Nanobody design against a LuxR family transcriptional regulator

The target is a LuxR family transcriptional regulator from the Terrabacteria group, possibly a single domain: MGAAGFEAVAAASPATPTAPEPSLRDTLEARCAEVSAARSLSPREAEVLVYLARGFTPAYIAKSLVLSISTVRTHVRNIYRKLNVNKREELLHLIDEE

The starting nanobody, numbered sequentially along its chain, is: QVQLVESGGGLVQPGGSLRLSCAASGFTSDDDDMAWFRQAPGKEREGVSWLSIDDGGTTYVDSVKDRFTISRHNANNTVYLQMNMLKPEDTAIYYCAAEALIDEGDDLTLTIYWGQGTQVTVSS

Folding the sequences together gives this model.
């Protein structure tokens, strides 16, 4: 596929035509499911964990899951307690470490 | 700014009862959890009980279950810990705490505000 020089103008994906976002998202969801099972998160906490790991705000999560923002914030606190973390950055490190 | 003031500690005989109070002021969020922690001599501070302000749900560690009751008086924004059947191993400094989730842009941080503590001593 030798016209790689011309496809470099796009700096797109000449070698592997995968949608990076879906593939990365699937990996993240799998990692979150493992963490959720290992730390005994409730089903709702497990859903919220995926949103937290993707970087979404409590307000976005509340709208997406049709919950009050207060309920979402309670789930976030419970997740933080069960994972023994105090900020999103620590949560992401835990999810990446297996 | 959140301020928490505990009261009600003291000396009590084994089997006795005490009620701790925590007057809270300066709260900016209705969804913070209120909690009691304790620290015995030479040990790390440990959680004892939690009260969800959102739905009123309560949680206790096993060692105090059925002996301690956390409650809240909505009118004065006061949280209580009723301690019954006290044992010498309950001797500790008891702290009221507020667990707040702070969302500042890209960071979502759990912050704990502490009271000054009140001493509870269970001794014959």
């Amino acid at each position: 596929m030798g016209a790689a020089g011309f496809e470099a103008v796009a700096a797109a994906s000449p070698a592997t035509p995968t949608a990076p976002e879906p593939s990365l998202r699937d990996t993240l969801e799998a990692r979150c499911a493992e963490v959720s099972a290992a730390r005994s998160l409730s089903p709702r906490e497990a859903e919220v964990l995926v949103y937290l790991a993707r970087g979404f705000t409590p307000a976005y999560i509340a709208k997406s899951l049709v919950l009050s923002i207060s309920t979402v914030r309670t789930h976030v606190r419970n997740i933080y307690r069960k994972l023994n973390v105090n900020k999103r950055e620590e949560l992401l490190h835990l999810i990446d470490e297996e | 700014q959140v301020q928490l003031v505990e009261s009600g500690g003291g000396l009590v005989q084994p089997g006795g009862s005490l009620r701790l109070s925590c007057a809270a002021s300066g709260f900016t969020s209705d969804d913070d959890d209120m909690a009691w922690f304790r620290q015995a001599p030479g040990k790390e501070r440990e959680g004892v009980s939690w009260l969800s302000i959102d739905d009123g749900g309560t949680t206790y560690v096993d060692s105090v279950k059925d002996r301690f009751t956390i409650s809240r008086h909505n009118a004065n924004n006061t949280v209580y810990l009723q301690m019954n059947m006290l044992k010498p191993e309950d001797t500790a400094i008891y702290y009221c705490a507020a667990e707040a989730l702070i969302d500042e842009g890209d960071d979502l941080t759990l912050t704990i505000y502490w009271g000054q503590g009140t001493q509870v001593t269970v001794s014959s």

All structures and changes in binding here are computer predictions, not laboratory measurements.

The first round puts serine in place of Leu108, a CDR3 residue that rests on the target's Pro58 and hydrogen-bonds through its backbone to Tyr80. The ranking is about the same, so leucine stays. Serine only grazes the target, but the binder's Asp103 gains a salt bridge to the target's Arg73, which may offset the loss.

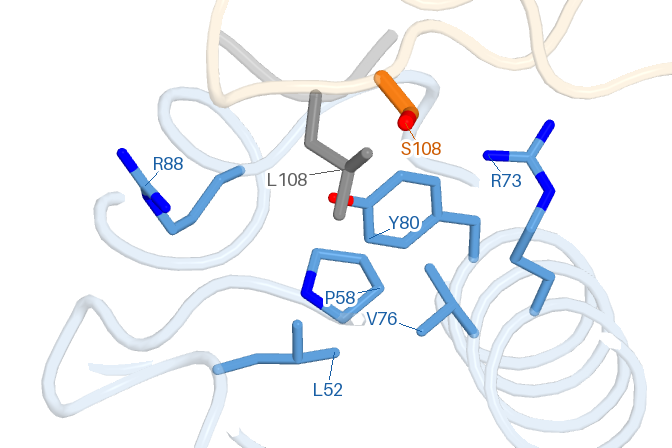
Serine (orange, new) in place of Leu108 (gray, old), with target residues including Pro58 and Tyr80 in blue. Here and below, any dashes link polar atoms that lie close in one sampled model; the text follows the consensus of the predictions, so the two can differ.

Next comes isoleucine in place of Leu101, which lies against the target's Arg73 and Val76 and makes a backbone hydrogen bond to Arg73. This variant is predicted to bind more tightly and becomes the working design. The backbone bond goes, but isoleucine also reaches the target's Arg77 and Tyr80, so its branched shape probably fits this helix face better. The binder's Asp31 and Asp54 gain hydrogen bonds to the target's Ser70 and Thr71, respectively.

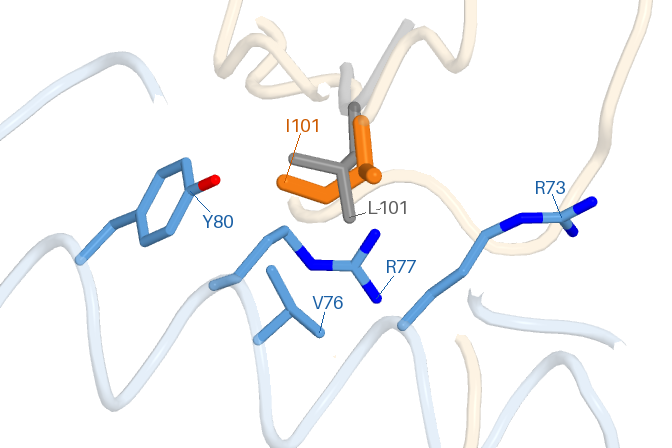
Isoleucine in place of Leu101, beside target Arg73, Val76, Arg77 and Tyr80.

Round three combines leucine in place of Asp54 with valine in place of both Ala100 and Thr109. Asp54, in CDR2, meets the target's Ser70 and Thr71; Ala100 has no lasting contact, and Thr109 brushes the target's Tyr80, Asn86 and Lys87. The combination ranks worse. No reliable binding arrangement emerges, and the mutations cannot be judged separately.

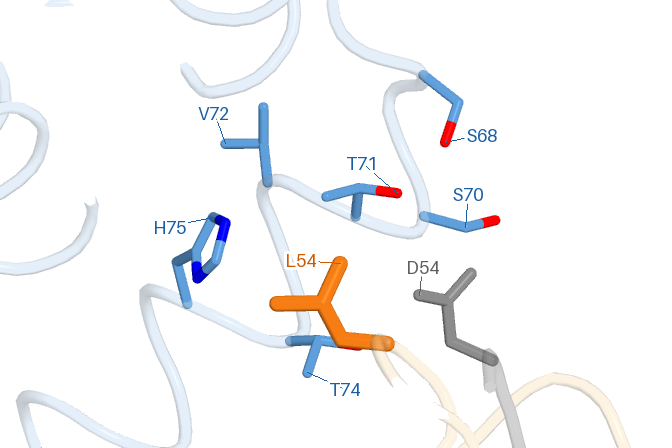
Leucine in place of Asp54, superimposed near target Ser70 and Thr71.

Leucine in place of Asp54 returns with tyrosine in place of Asp32 and phenylalanine in place of Leu110. Asp32 skims the target's Arg77, while Leu110 sits against its Arg77, Tyr80 and Asn86. Predicted binding is weaker. Phe110 keeps those partners and Tyr32 remains peripheral, but Leu54 cannot hydrogen-bond to the target's Thr71. The binder's Asp31 also loses its bond to Ser70, and Ile101 its packing against Arg73, suggesting a looser fit along the helix.

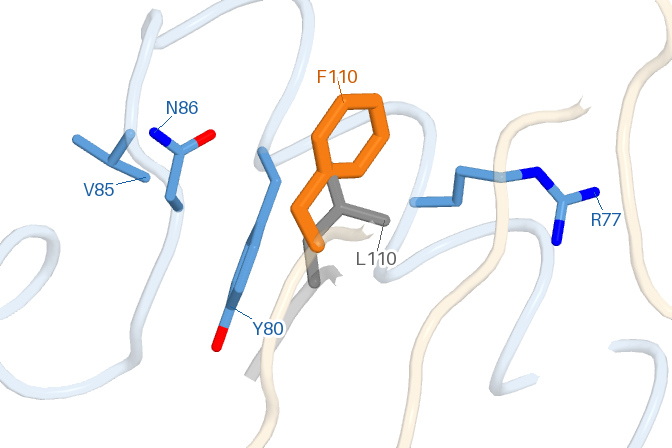
Phenylalanine in place of Leu110, near target Arg77, Tyr80 and Asn86.

Round five tests isoleucine in place of Thr109, at the fringe of the target's Tyr80, Asn86 and Lys87. It ranks worse, and the complex cannot be modelled with confidence. Such light contacts do not explain this; threonine may help shape CDR3.

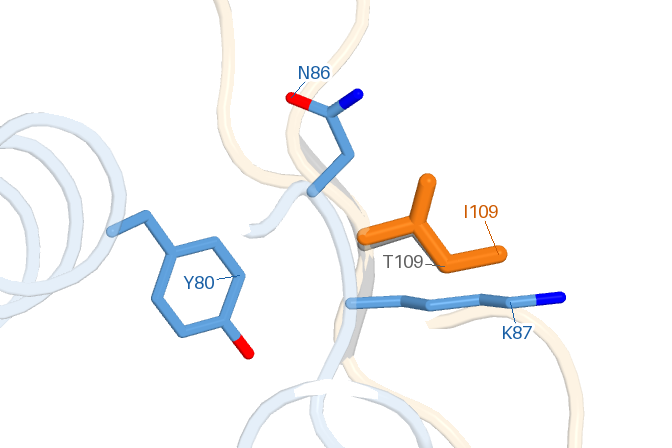
Isoleucine in place of Thr109, near target Tyr80, Asn86 and Lys87.

Round six puts leucine in place of Asp106, glycine in place of Asp107 and phenylalanine in place of Leu108. Asp106 grazes the target's Arg88, Asp107 hydrogen-bonds to that residue's backbone, and Leu108 now pairs with it backbone to backbone. The result ranks far worse, with no dependable placement. Glycine removes a bonding side chain and adds flexibility, while the ring adds bulk; either could disturb the loop.

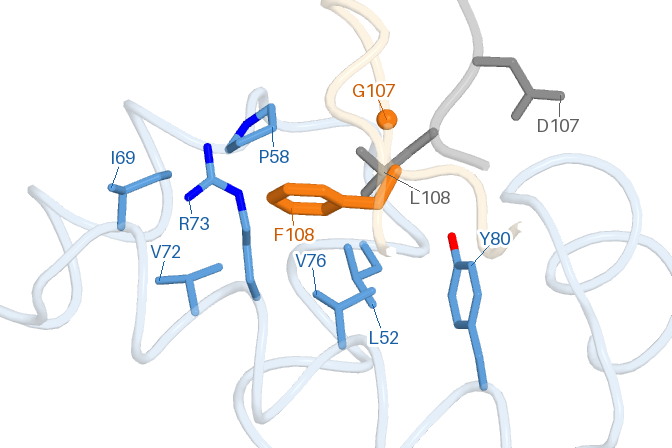
Glycine in place of Asp107 and phenylalanine in place of Leu108, near target Pro58, Val76 and Tyr80.

Phenylalanine in place of Leu108 is then joined by valine in place of Ala100 and tyrosine in place of Leu110. The alanine makes no regular contact, but the leucines pair with the target's backbone at Arg88 and Asn86. This design is predicted to bind much more weakly. Its position is uncertain, and the rings may crowd the area around the target's Tyr80.

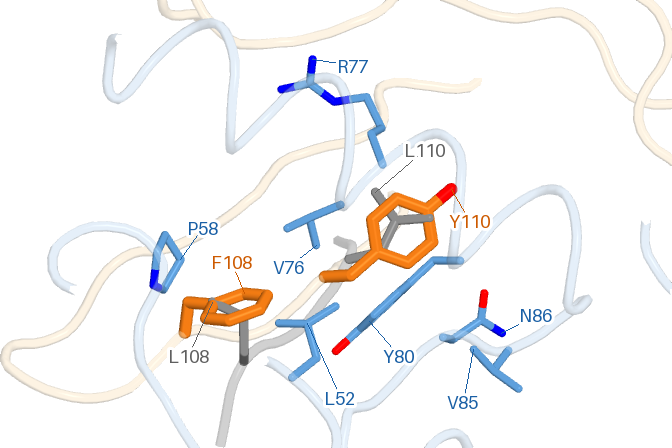
Phenylalanine in place of Leu108 and tyrosine in place of Leu110, around target Pro58, Tyr80 and Asn86.

Round eight brings aspartate in place of Glu99, tyrosine in place of Leu108 and asparagine in place of Thr109. Glu99 only brushes the target's Arg77 in the working design, leaving Leu108 as the main contact of the three. The ranking falls a long way. No convincing complex forms, and a ring at 108 is again a suspect, though never tested alone.

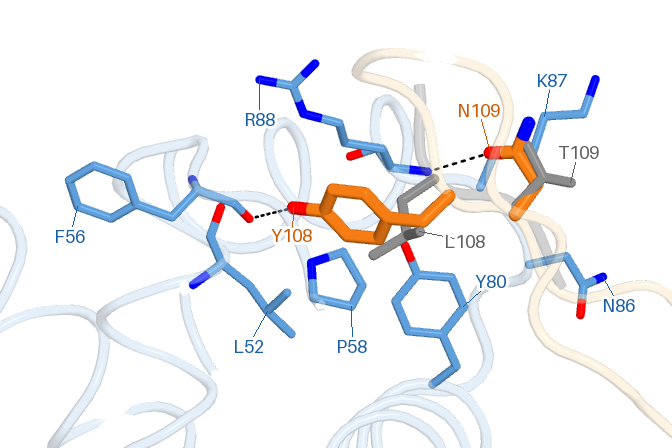
Tyrosine in place of Leu108 and asparagine in place of Thr109, near target Pro58, Tyr80 and Lys87.

Valine in place of Leu108 follows, shortening the side chain that meets the target's Pro58. Predicted binding is essentially unchanged, and leucine is retained. Valine preserves that packing and the backbone bonds to the target's Tyr80 and Arg88, so leucine's full length seems unnecessary here.

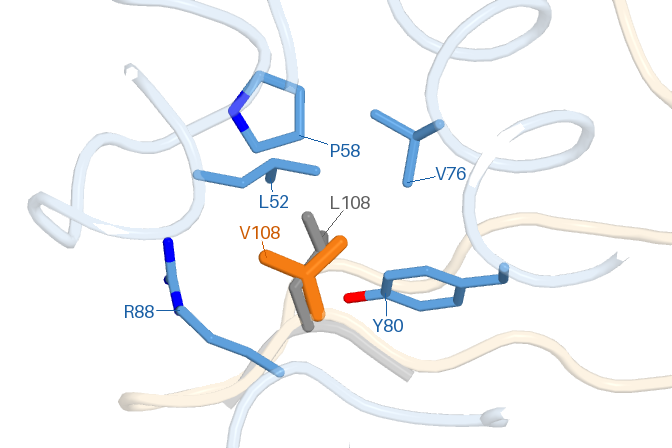
Valine in place of Leu108, among target Pro58, Val76, Tyr80 and Arg88.

Round ten uses leucine in place of both Asp54 and Glu99, plus glutamate in place of Asp103. Asp54 hydrogen-bonds to the target's Thr71, while Glu99 skims its Arg77 and Asp103 its Thr57 and Pro58. The variant ranks better, and all three mutations enter the working design. Leu54 lies against the target's Ser70 and Thr71, the longer Glu103 reaches Pro58, and Leu99 stays marginal. The binder's Asp106 adds a backbone hydrogen bond to the target's Arg88. Extra packing may explain the gain, but Leu54 also appeared in two poorer designs, so context matters.

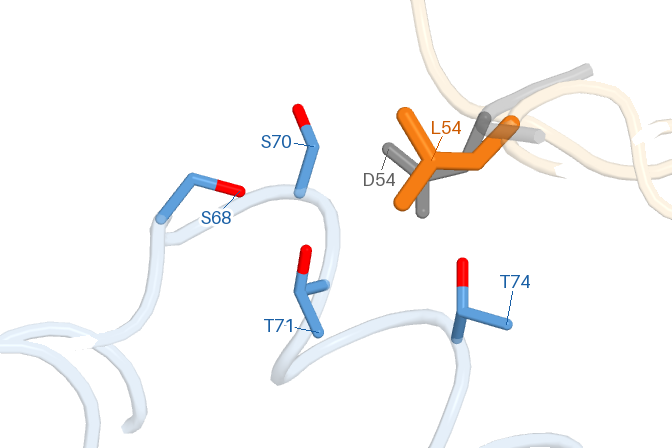
Leucine in place of Asp54, beside target Ser70, Thr71 and Thr74.

The next round has threonine in place of Leu54, alanine in place of Asp107 and valine in place of Leu108. Leu54 covers the target's Ser70 and Thr71, Asp107 bonds to its backbone at Arg88 and Glu89, and Leu108 touches its Pro58 and Val76. Much weaker binding is predicted, with no trustworthy arrangement. Since valine was tolerated earlier, suspicion falls on the other two mutations, particularly the removal of aspartate's hydrogen bonds.

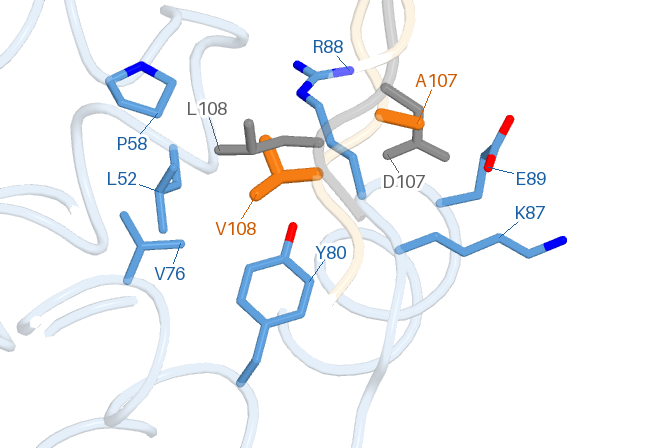
Alanine in place of Asp107 and valine in place of Leu108, near target Pro58, Arg88 and Glu89.

Round twelve places tyrosine in place of Asp31, isoleucine in place of Leu54 and threonine in place of Leu108. Asp31, in CDR1, forms salt bridges with the target's Arg73 and Arg77, and the leucines keep the contacts just described. This set ranks far worse. The binder cannot be placed reliably; losing a negative charge beside those arginines is a plausible cause, though not isolated.

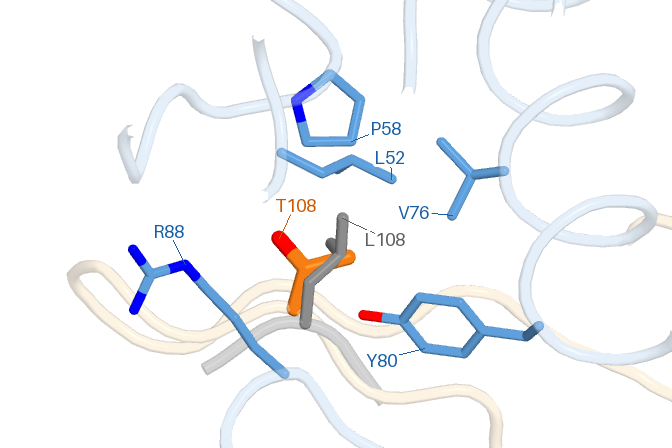
Threonine in place of Leu108, near target Pro58, Val76 and Tyr80.

Alanine in place of Leu108 then trims the side chain lying on the target's Pro58 and Val76. The design is predicted to bind more weakly. Alanine still touches Pro58 and keeps the bond to Tyr80, but loses Val76 and the backbone pairing with Arg88. Serine was tolerated in the starting design, so the cost of a small residue probably depends on the surrounding loop.

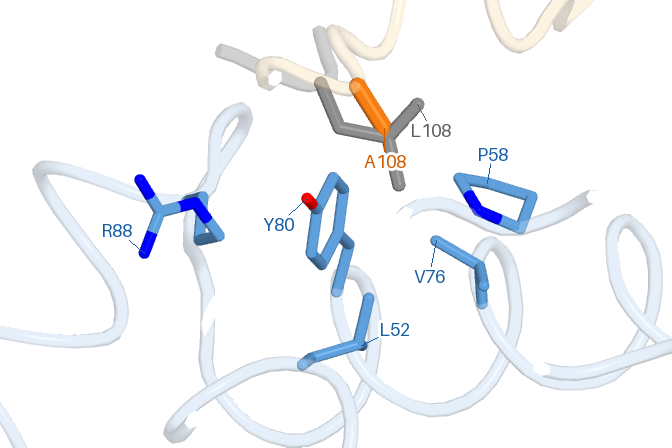
Alanine in place of Leu108, near target Pro58, Val76 and Arg88.

Round fourteen has valine in place of Ala100, phenylalanine in place of Leu108 and lysine in place of Leu110. Ala100 now grazes the target's Arg77, and the leucines contact its Pro58 and Tyr80, respectively. It ranks far worse, without a credible complex. Lysine brings positive charge toward Arg77, but the other two mutations also shared an earlier poor result.

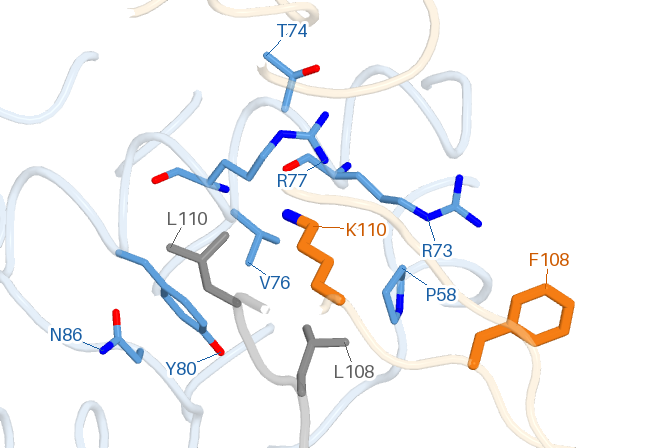
Phenylalanine in place of Leu108 and lysine in place of Leu110, superimposed near target Pro58, Arg77 and Tyr80.

Next are tyrosine in place of Asp32, asparagine in place of Ser52 and isoleucine in place of Leu108. The first two lightly touch the target's Arg77 and Thr74, respectively, while Leu108 rests on Pro58 and Val76. Tighter binding is predicted, making this the working design. The binder's Asn52 hydrogen-bonds to Thr74, and Ile108 trades Val76 for packing against Arg88 while keeping its backbone bonds. Tyr32 stays peripheral. The binder's Thr59 gains contact with the target's Arg81, and Glu103 a salt bridge to Arg73, although Leu54 leaves Thr71. The benefit may be shared among these changes.

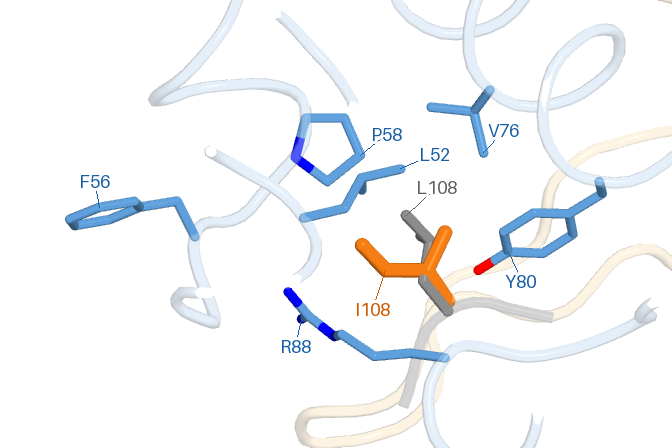
Isoleucine in place of Leu108, among target Pro58, Tyr80 and Arg88.

Round sixteen tries valine in place of Tyr32, which just skims the target's Arg77. The ranking is far worse. Valine skims it too, but the binder's Asp31 loses its salt bridge to Arg77, and Asn52 its bond to the target's Thr74. The effect is probably indirect: aspartate served here earlier, so valine may distort the loop.

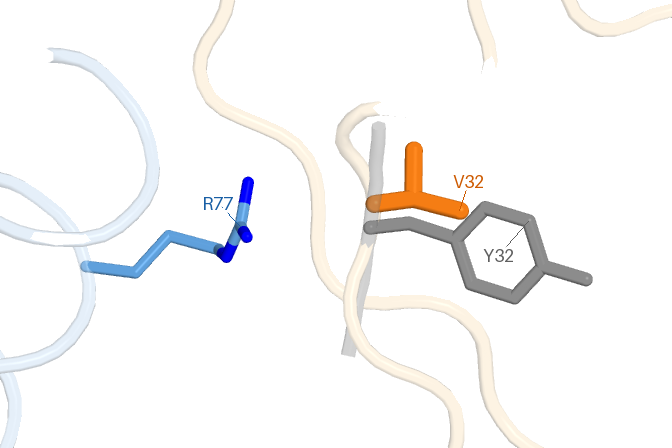
Valine in place of Tyr32, near target Arg77.

Another round combines isoleucine in place of Thr59, serine in place of Ile101 and arginine in place of Thr109. Thr59 meets the target's Arg81, Ile101 spans its helix from Arg73 to Tyr80, and Thr109 borders its Lys87. Predicted binding is much weaker, and the placement is unresolved. Serine likely gives up central packing, while arginine may be repelled by Lys87.

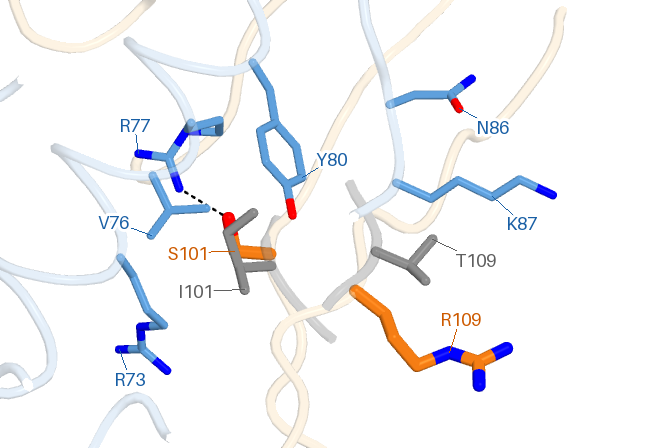
Serine in place of Ile101 and arginine in place of Thr109, near target Val76, Tyr80 and Lys87.

Round eighteen puts tyrosine in place of both Asn52 and Leu99, and tryptophan in place of Ile101. These binder residues respectively bond to the target's Thr74, brush Arg77 and pack along the helix. The variant ranks far worse. The binder shifts: Tyr52 and Trp101 meet the target's Arg81, Tyr99 has no lasting partner, and Asp31 loses packing against Ser70 and Arg73. The larger rings probably cannot fit the previous arrangement.

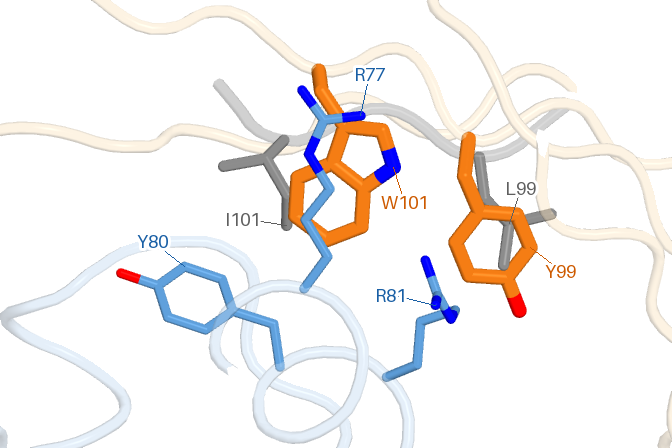
Tryptophan in place of Ile101 and tyrosine in place of Leu99, superimposed near target Arg77, Tyr80 and Arg81.

The best design comes from round fifteen and ranks far better than the start, with a confidently predicted interface. It carries Tyr32, Asn52, Leu54, Leu99, Ile101, Glu103 and Ile108: QVQLVESGGGLVQPGGSLRLSCAASGFTSDDYDMAWFRQAPGKEREGVSWLNILDGGTTYVDSVKDRFTISRHNANNTVYLQMNMLKPEDTAIYYCAALAIIEEGDDITLTIYWGQGTQVTVSS

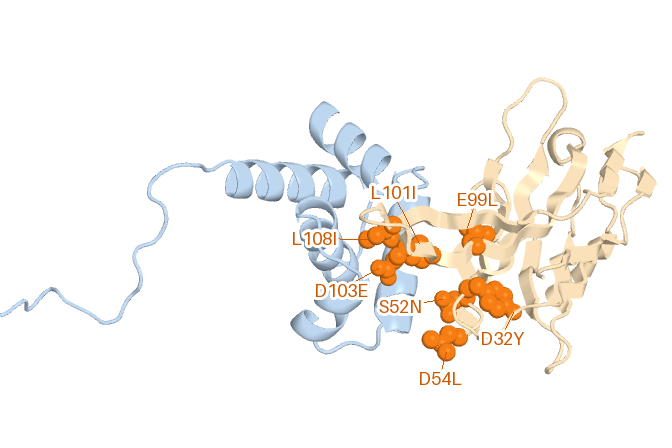
The final complex, with the target pale blue, the binder pale orange and the changed side chains as orange spheres.

The predictions favor a binder that meets the target's arginine-rich helix with acidic and medium-sized nonpolar side chains. The binder's Asp31, Asp33 and Glu103 supply charge for the target's Arg73 and Arg77, and Ile101, the only gain isolated by a single mutation, packs between Arg73 and Tyr80. In CDR2, Asn52 offers a hydrogen bond to the target's Thr74, while Trp50 and Thr59 lie against Arg81.

Along the target's Asn86 to Arg88, the predictions favor preserving backbone bonds, with aspartate at binder position 107, a branched aliphatic residue at 108 and leucine at 110. They disfavor valine at 32, alanine at 108 and isoleucine at 109, each tested alone. Rings at 101, 108 or 110, positive charge at 109 or 110, and removal of Asp31 or Asp107 also look best avoided, though that evidence comes only from combined mutations.